The target is bacterial thymidylate synthase.

Target sequence: MDVIDQASQSEELVVNKSKFIGYTLVAQSRSGFLTQVHNIQKKNPGCNHIAFAYQIKTQSGVDSYFNDAGEPSGTAGKPLLNILEMKHITNSGLAVVRFYGGINLGTGGLARAYSKAGMMALSKTKLTPFVSLFYYNLTIKYNMLEIITNVIQKNDGIILDKDFGENVMLLIQLTKEGADEIVMHYPSVSINEREQPS

Starting minibinder sequence: MEFNSAKEALKFLLSQAFGIPPDKFGDDEIELESGKNEVTFAEEEFDSVEELMDEFFGPGNYPPEVAEAIRQFNRLAAEE

Predicted structure:
């Protein structure tokens, strides 16, 4: 699966006097995504609808959600979720704001407009591979610091904190594959997965 | 799967593009000319159904069921 690299905003799309503005959003949680949708609503006073969809990778699978925002069922948020599903996008989402222009759109017209606005916002972004990173505490001897740092770097890991005491204590982000390499090849290193620091 | 008309094949294709059941698309939102593969959908004109579907899947990157439905649409539209 891939992730959207940045938040973005489309140009205005005008369809039968209605105005649509698309947004891409990057989020690690449902609550983080919904906070950003709320902020978009505040930036667009007087909008009639703000439809959205997201997918978020969790340990148990993919959390998928859409909201049609008062449009007819399946005509706004559902097409946005369909984009995310077809393009295998996670930890990201789409939102589309509509200002009603006084002309009703049918099911096809709504689906087309919301989808097009979402695609326009997405076109301003790049998709990068989604990589699951986990947090680890490492306790290592000083003579192992250079070796373990190189293994972390080789696996695109990040050292978040170092504490120099009797042993070196590291807080890192690393792939499970990188952590398994440390466990397999350097059994003297104490490595324990932890929760994401607050 | 087999479609009985060009419109039925098109509604299936729209369902794949938007994630909406085919029966949700109104006949009045679709205009097809006899013997032609041009499509008018939601007051927007396309030279071919591929032009529309390429926006979602990219040229030549269709799932097998989408590719088959496009072939059936093109055949049926030419015959009707």
């Amino acid at each position: 699966m891939d992730v959207i690299d940045q938040a973005s905003q489309s140009e205005e799309l005008v369809v039968n006097k209605s105005k649509f503005i698309g947004y891409t959003l990057v989020a690690q949680s449902r609550s983080g995504f919904l906070t950003q949708v709320h902020n978009i609503q505040k930036k667009n006073p007087g909008c009639n609808h703000i439809a959205f969809a997201y997918q978020i990778k969790t340990q148990s699978g993919v959390d998928s959600y859409f909201n049609d925002a008062g449009e007819p069922s399946g005509t706004a948020g559902k097409p946005l979720l369909n984009i995310l599903e077809m393009k295998h996008i996670t930890n990201s989402g789409l939102a589309v704001v509509r200002f009603y222009g006084g002309i009703n759109l049918g099911t096809g017209g709504l689906a087309r407009a919301y989808s097009k606005a979402g695609m326009m916002a997405l076109s301003k972004t790049k998709l990068t591979p989604f990589v699951s990173l986990f947090y680890y505490n490492l306790t290592i001897k000083y003579n192992m610091l250079e070796i373990i740092t190189n293994v972390i770097q080789k696996n695109d890991g990040i050292i978040l904190d170092k504490d120099f005491g009797e042993n070196v204590m590291l807080l890192i982000q690393l792939t499970k594959e990188g952590a398994d390499e440390i466990v397999m090849h350097y059994p003297s290193v104490s490595i324990n997965e932890r929760e994401q620091p607050s | 799967m087999e479609f009985n008309s060009a419109k039925e094949a098109l509604k299936f294709l729209l369902s794949q593009a938007f994630g909406i059941p085919p029966d949700k698309f109104g006949d009045d939102e679709i205009e097809l000319e006899s013997g032609k593969n041009e499509v008018t959908f939601a007051e927007e004109e396309f030279d071919s159904v591929e032009e529309l579907m390429d926006e979602f899947f990219g040229p030549g990157n269709y799932p097998p069921e989408v590719a088959e439905a496009i072939r059936q649409f093109n055949r049926l539209a030419a015959e009707e």

All structures and binding outcomes here are computed, and none is measured.

## Step 1: Position 44

Glutamate 44, on the binder's second strand, forms salt bridges with target Arg112 and Lys116 and is swapped to methionine. In silico, affinity falls far below that of the starting design, which stays. The variant has no reliable placement on the target, suggesting that this basic patch needs an acidic partner.

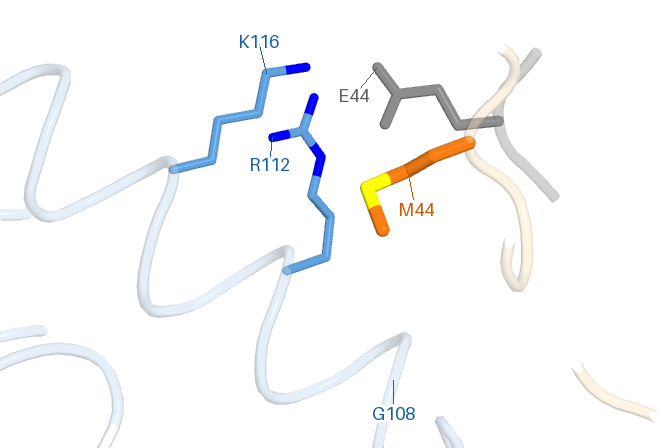
Glutamate 44 (gray) to methionine (orange), overlaid on the earlier pose, with target Arg112 and Lys116 (blue). These views use one predicted model apiece and draw its polar contacts as dashes; the text counts only contacts that most of the models share.

## Step 2: Position 18

Phenylalanine 18 to tryptophan enlarges a ring on the binder's first helix that rests against target Pro79, Ala111, Arg112 and Ser115. My read is a large predicted loss in affinity, so the swap is dropped. No convincing complex emerges, probably because the double ring is too bulky here.

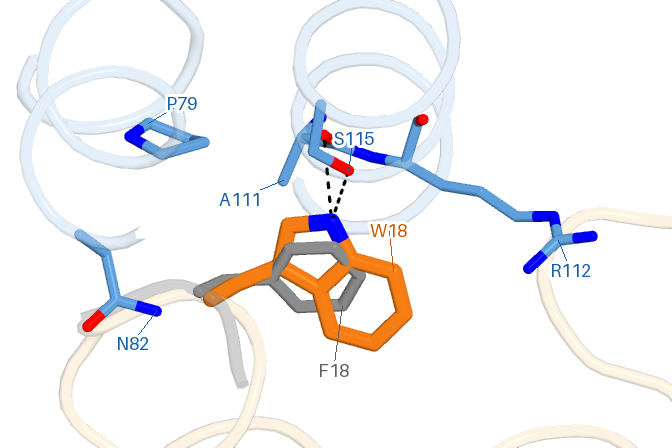
Phenylalanine 18 to tryptophan, with target Pro79, Ala111, Arg112 and Ser115.

## Step 3: Position 29

Glutamate 29 to leucine replaces a binder loop residue that touches target Gly106 and hydrogen bonds to the backbone of Thr107, Gly108 and Gly109. With this swap, the binder is expected to fall far short of the starting design. Its placement becomes uncertain. The carboxylate likely caps the exposed amides at the start of a target helix, which leucine cannot do.

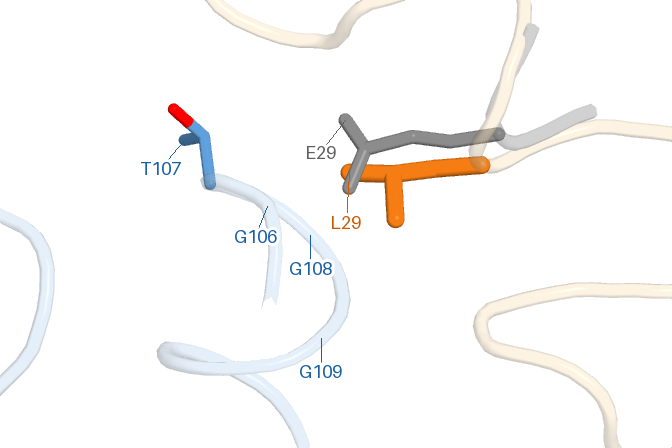
Glutamate 29 to leucine, overlaid on the earlier pose, with target Gly106 through Gly109.

## Step 4: Position 18

Phenylalanine 18 to leucine removes the ring lying against target Pro79, Ala111, Arg112 and Ser115. Computed affinity improves, making this the best design so far.

Leu18 keeps only Ala111. Binder Ile20 trades target Thr107 for Lys78, and binder Phe41 and Phe56 reach target Arg112. Phe56 also leaves target Met86, while binder Glu44 loses its bridge to Lys116. The smaller side chain may let the whole binder settle more comfortably.

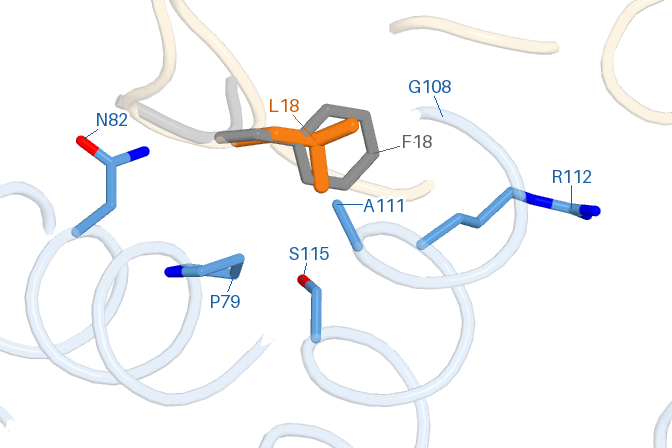
Phenylalanine 18 to leucine, with target Pro79, Ala111, Arg112 and Ser115.

## Step 5: Position 19

Glycine 19 to tyrosine adds a ring where a binder loop just grazes target Lys78 and Asn82. I read the prediction as a steep loss in affinity, so glycine stays. The variant finds no dependable pose. The loop may need glycine's backbone freedom, or simply lack room for a ring.

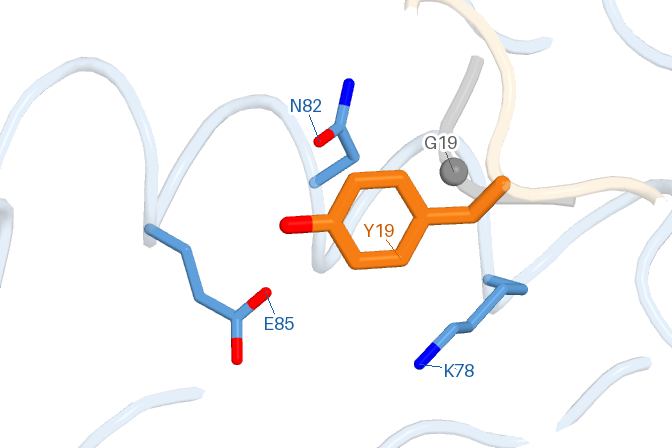
Glycine 19 to tyrosine, with target Lys78, Asn82 and Glu85.

## Step 6: Position 56

Phenylalanine 56 to tyrosine adds a hydroxyl to a ring on the binder's second helix that leans on target Arg112. With tyrosine included, the binder is predicted to outbind the best design so far, and the swap carries forward. Tyr56 hydrogen bonds to Arg112 and meets target Met119, so it probably suits a spot with both polar and nonpolar partners.

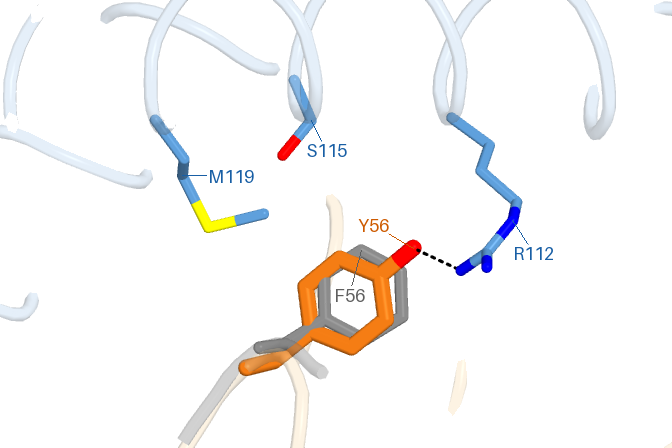
Phenylalanine 56 to tyrosine, with target Arg112, Ser115 and Met119.

## Step 7: Position 20

Isoleucine 20 to methionine lengthens a binder loop residue touching target Gly74 and Lys78. Modelled affinity is on par with the best design so far, so isoleucine stays. Met20 contacts target Gly74, Thr75, Thr107 and Ala111, but the cost of ordering a flexible chain may offset that wider reach.

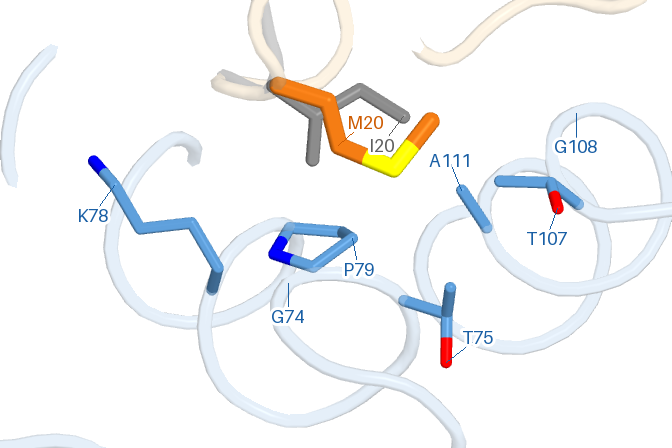
Isoleucine 20 to methionine, with target Gly74, Thr75, Lys78, Thr107 and Ala111.

## Step 8: Position 55

Glutamate 55 to tyrosine replaces an acid on the binder's second helix that pairs with target Arg112. My read is a large loss in predicted affinity, and the swap is set aside.

Tyr55 only brushes target Arg112, Lys116 and Met119. Binder Glu44 regains Lys116, but binder Ile20 and Tyr56 lose target Lys78 and Met119, respectively. The ring seems to offer little in exchange for the salt bridge.

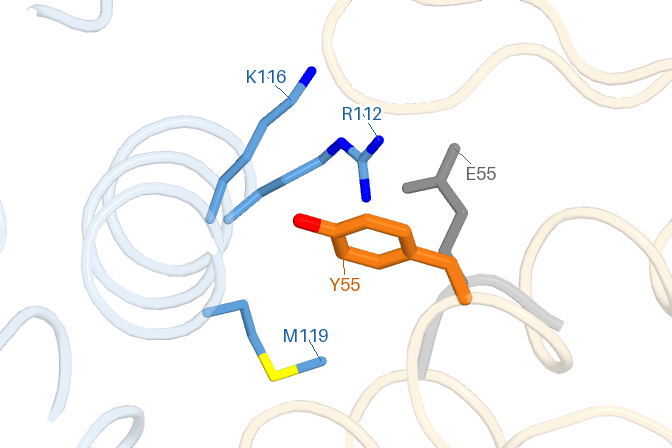
Glutamate 55 to tyrosine, with target Arg112, Lys116 and Met119.

## Step 9: Position 20

Isoleucine 20 to leucine moves the branch point of the side chain beside target Gly74 and Lys78. With leucine here, the binder is expected to outbind the best design so far, and the swap is kept. Leu20 touches only Gly74, while binder Leu18 gains target Arg112. A better fit for Leu18 is possible, though the contacts do not clearly explain the gain.

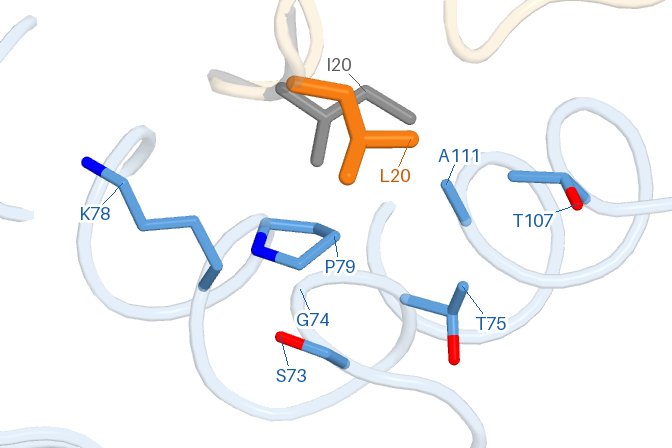
Isoleucine 20 to leucine, with target Gly74, Lys78 and Thr107.

## Step 10: Position 43

Glutamate 43 to leucine alters a binder loop residue in glancing contact with target Asn16. In silico, affinity declines relative to the best design so far, which stands. Leu43 makes no lasting target contact, although binder Glu44 regains target Lys116. The contacts explain little, but an exposed position may prefer a polar residue.

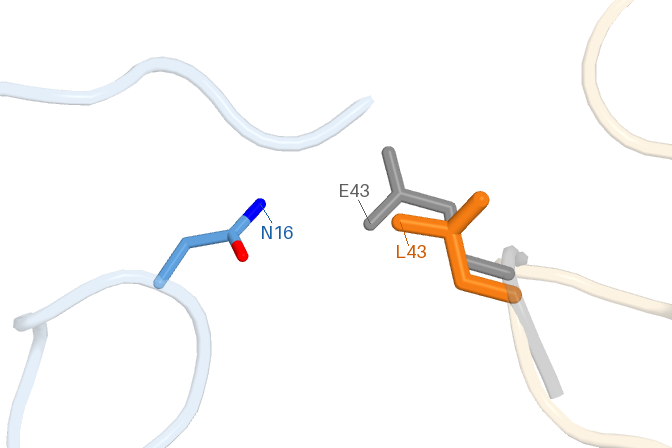
Glutamate 43 to leucine, with target Asn16.

## Step 11: Position 29

Glutamate 29 to threonine shortens the residue that lies against target Gly106 and Gly108 and hydrogen bonds to the backbone from Thr107 to Gly109. The prediction points to a large loss in affinity, so glutamate stays. Thr29 merely touches Gly108, and binder Leu18 loses target Arg112. Like leucine, threonine presumably lacks the reach and charge to cap the helix.

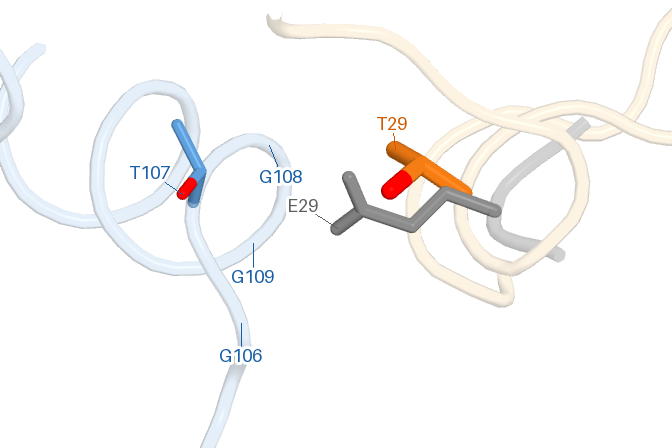
Glutamate 29 to threonine, with target Gly106 through Gly109.

## Step 12: Position 56

Tyrosine 56 to glutamate replaces the residue that hydrogen bonds to target Arg112 and rests on Met119. With this swap, the binder is predicted to trail the best design so far by a wide margin.

Glu56 forms a salt bridge with Arg112 and a hydrogen bond with target Ser115, and binder Glu44 regains target Lys116. However, the Met119 contact disappears, as does binder Glu29's packing against target Gly108. The new polar bonds apparently cannot replace the ring.

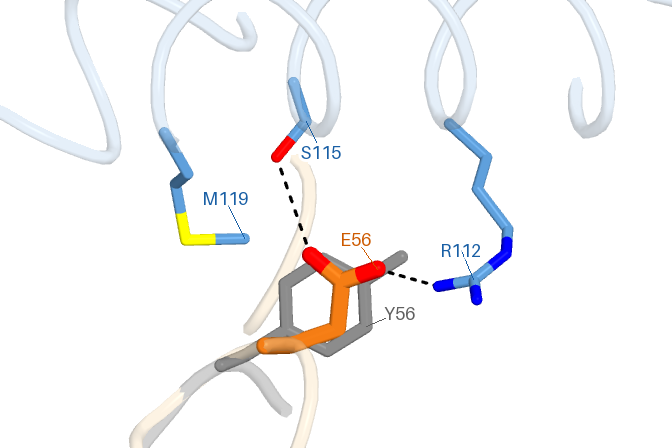
Tyrosine 56 to glutamate, with target Arg112, Ser115 and Met119.

## Step 13: Position 41

Phenylalanine 41 to histidine changes a ring on the binder's first strand that covers target Gly108 and Arg112. Computed affinity drops sharply, and phenylalanine stays.

His41 keeps both contacts and adds side-chain and backbone hydrogen bonds to Arg112, which binder Phe46 now touches too. Binder Glu29 and Tyr56 lose their packing against target Gly108 and Met119, respectively. Burying a polar ring may cost more than its bonds return.

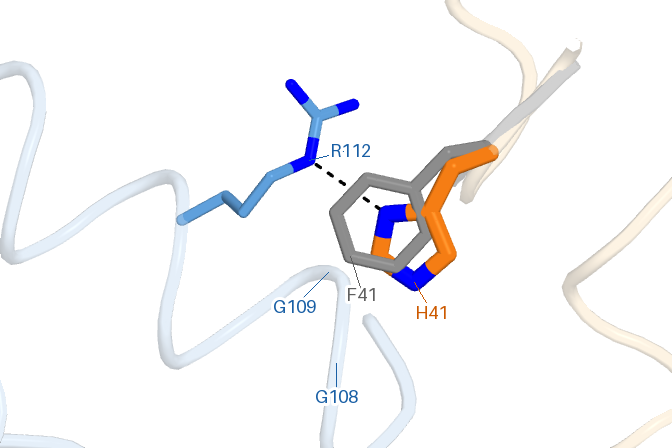
Phenylalanine 41 to histidine, with target Gly108, Gly109 and Arg112.

## Step 14: Position 41

Phenylalanine 41 to aspartate puts a short acid in place of the ring over target Gly108 and Arg112. I read this as a large predicted loss in affinity, and the swap is dropped. No trustworthy pose results. Together with histidine, this suggests the position needs nonpolar surface despite the nearby arginine.

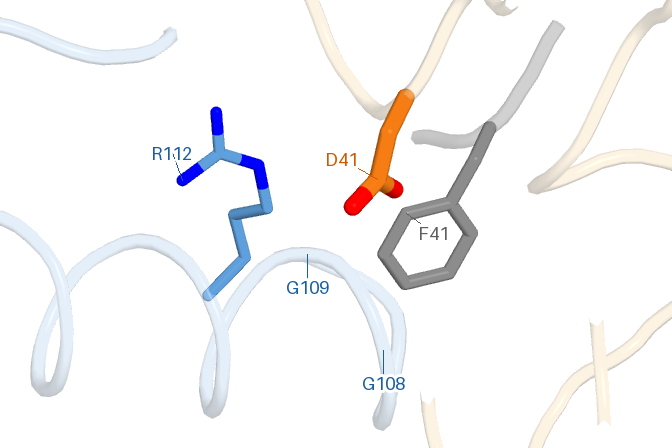
Phenylalanine 41 to aspartate, with target Gly108, Gly109 and Arg112.

## Step 15: Position 18

Leucine 18 to glutamine introduces an amide where the binder meets target Ala111 and Arg112. As long as glutamine is included, the binder is expected to underperform the best design so far.

Gln18 keeps both contacts, binder Leu20 reaches target Thr107, and binder Glu44 adds packing with Arg112 and a bridge to Lys116. Binder Glu29, however, loses its hydrogen bond to Thr107. That loss, or burial of the amide, may be responsible.

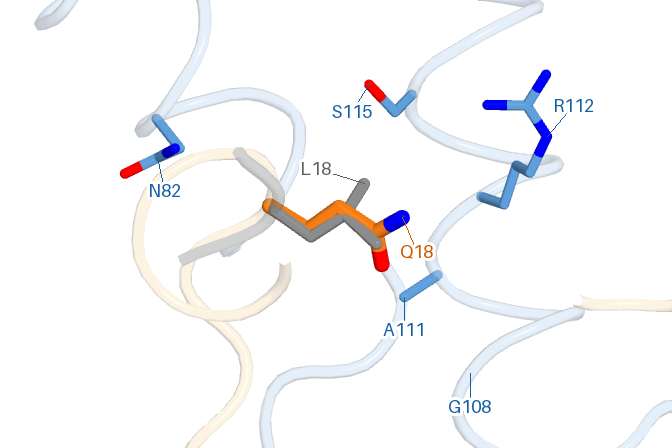
Leucine 18 to glutamine, with target Gly108, Ala111 and Arg112.

## Step 16: Position 56

Tyrosine 56 to phenylalanine removes the hydroxyl from the residue that bonds to target Arg112 and touches Met119. Modelled affinity declines, so tyrosine stays. Phe56 lies against Arg112 with neither the hydrogen bond nor the Met119 contact, supporting the inference that the hydroxyl matters.

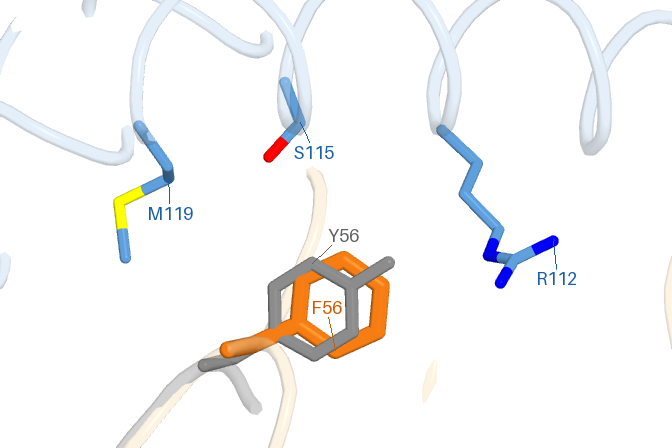
Tyrosine 56 to phenylalanine, with target Arg112, Ser115 and Met119.

## Step 17: Position 18

Leucine 18 to phenylalanine returns the original ring to where leucine touches target Ala111 and Arg112. My read is a large loss in predicted affinity, so leucine stays. Phe18 adds target Pro79 and Ser115, and binder Phe46 reaches Arg112. The extra contacts probably reflect crowding, consistent with the tryptophan result.

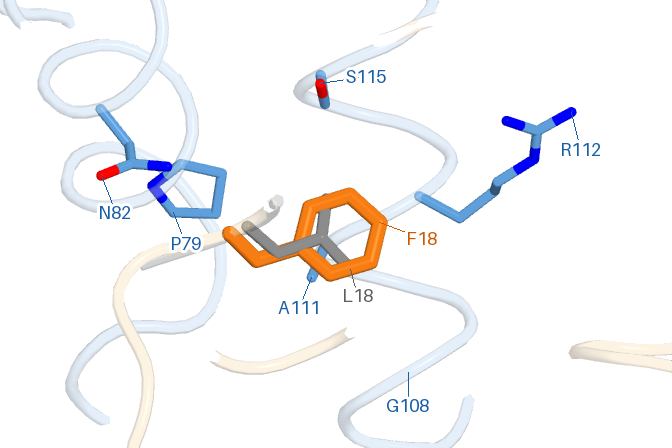
Leucine 18 to phenylalanine, with target Pro79, Ala111, Arg112 and Ser115.

## What this target wants

The best design overall combines phenylalanine 18 to leucine, phenylalanine 56 to tyrosine and isoleucine 20 to leucine. It is predicted to bind far better than the start, with a confidently modelled interface.

Final sequence: MEFNSAKEALKFLLSQALGLPPDKFGDDEIELESGKNEVTFAEEEFDSVEELMDEYFGPGNYPPEVAEAIRQFNRLAAEE

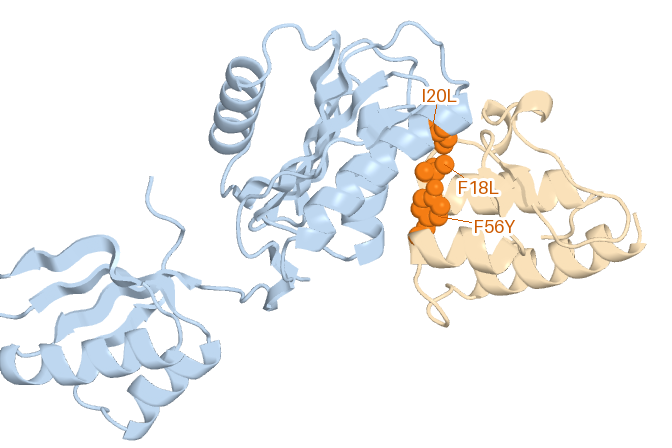
The final complex, with the target pale blue, the binder pale orange and the changed side chains as orange spheres.

The predictions favor glutamate at binder position 29, facing the target backbone from Thr107 to Gly109, and at 44 and 55, pairing with target Arg112. Around that arginine they favor phenylalanine at 41 and tyrosine at 56, which also reaches target Met119. Leucine does best at 18, beside target Ala111, and at 20, beside Gly74. Binder Gly19 and Glu43 are worth keeping, though each faces only one alternative here.

Other modelled contacts remain untested: the backbones of binder Gln16 and Ala17 bond to target Asn82, and binder Phe25 and Phe57 rest on target Gly108 and Met86, respectively.

The predictions disfavor aromatic bulk or an amide at 18, polar residues at 41, an acid at 56 and removal of the anchoring glutamates. Added contacts alone are a poor guide, since several variants gain them while losing predicted affinity.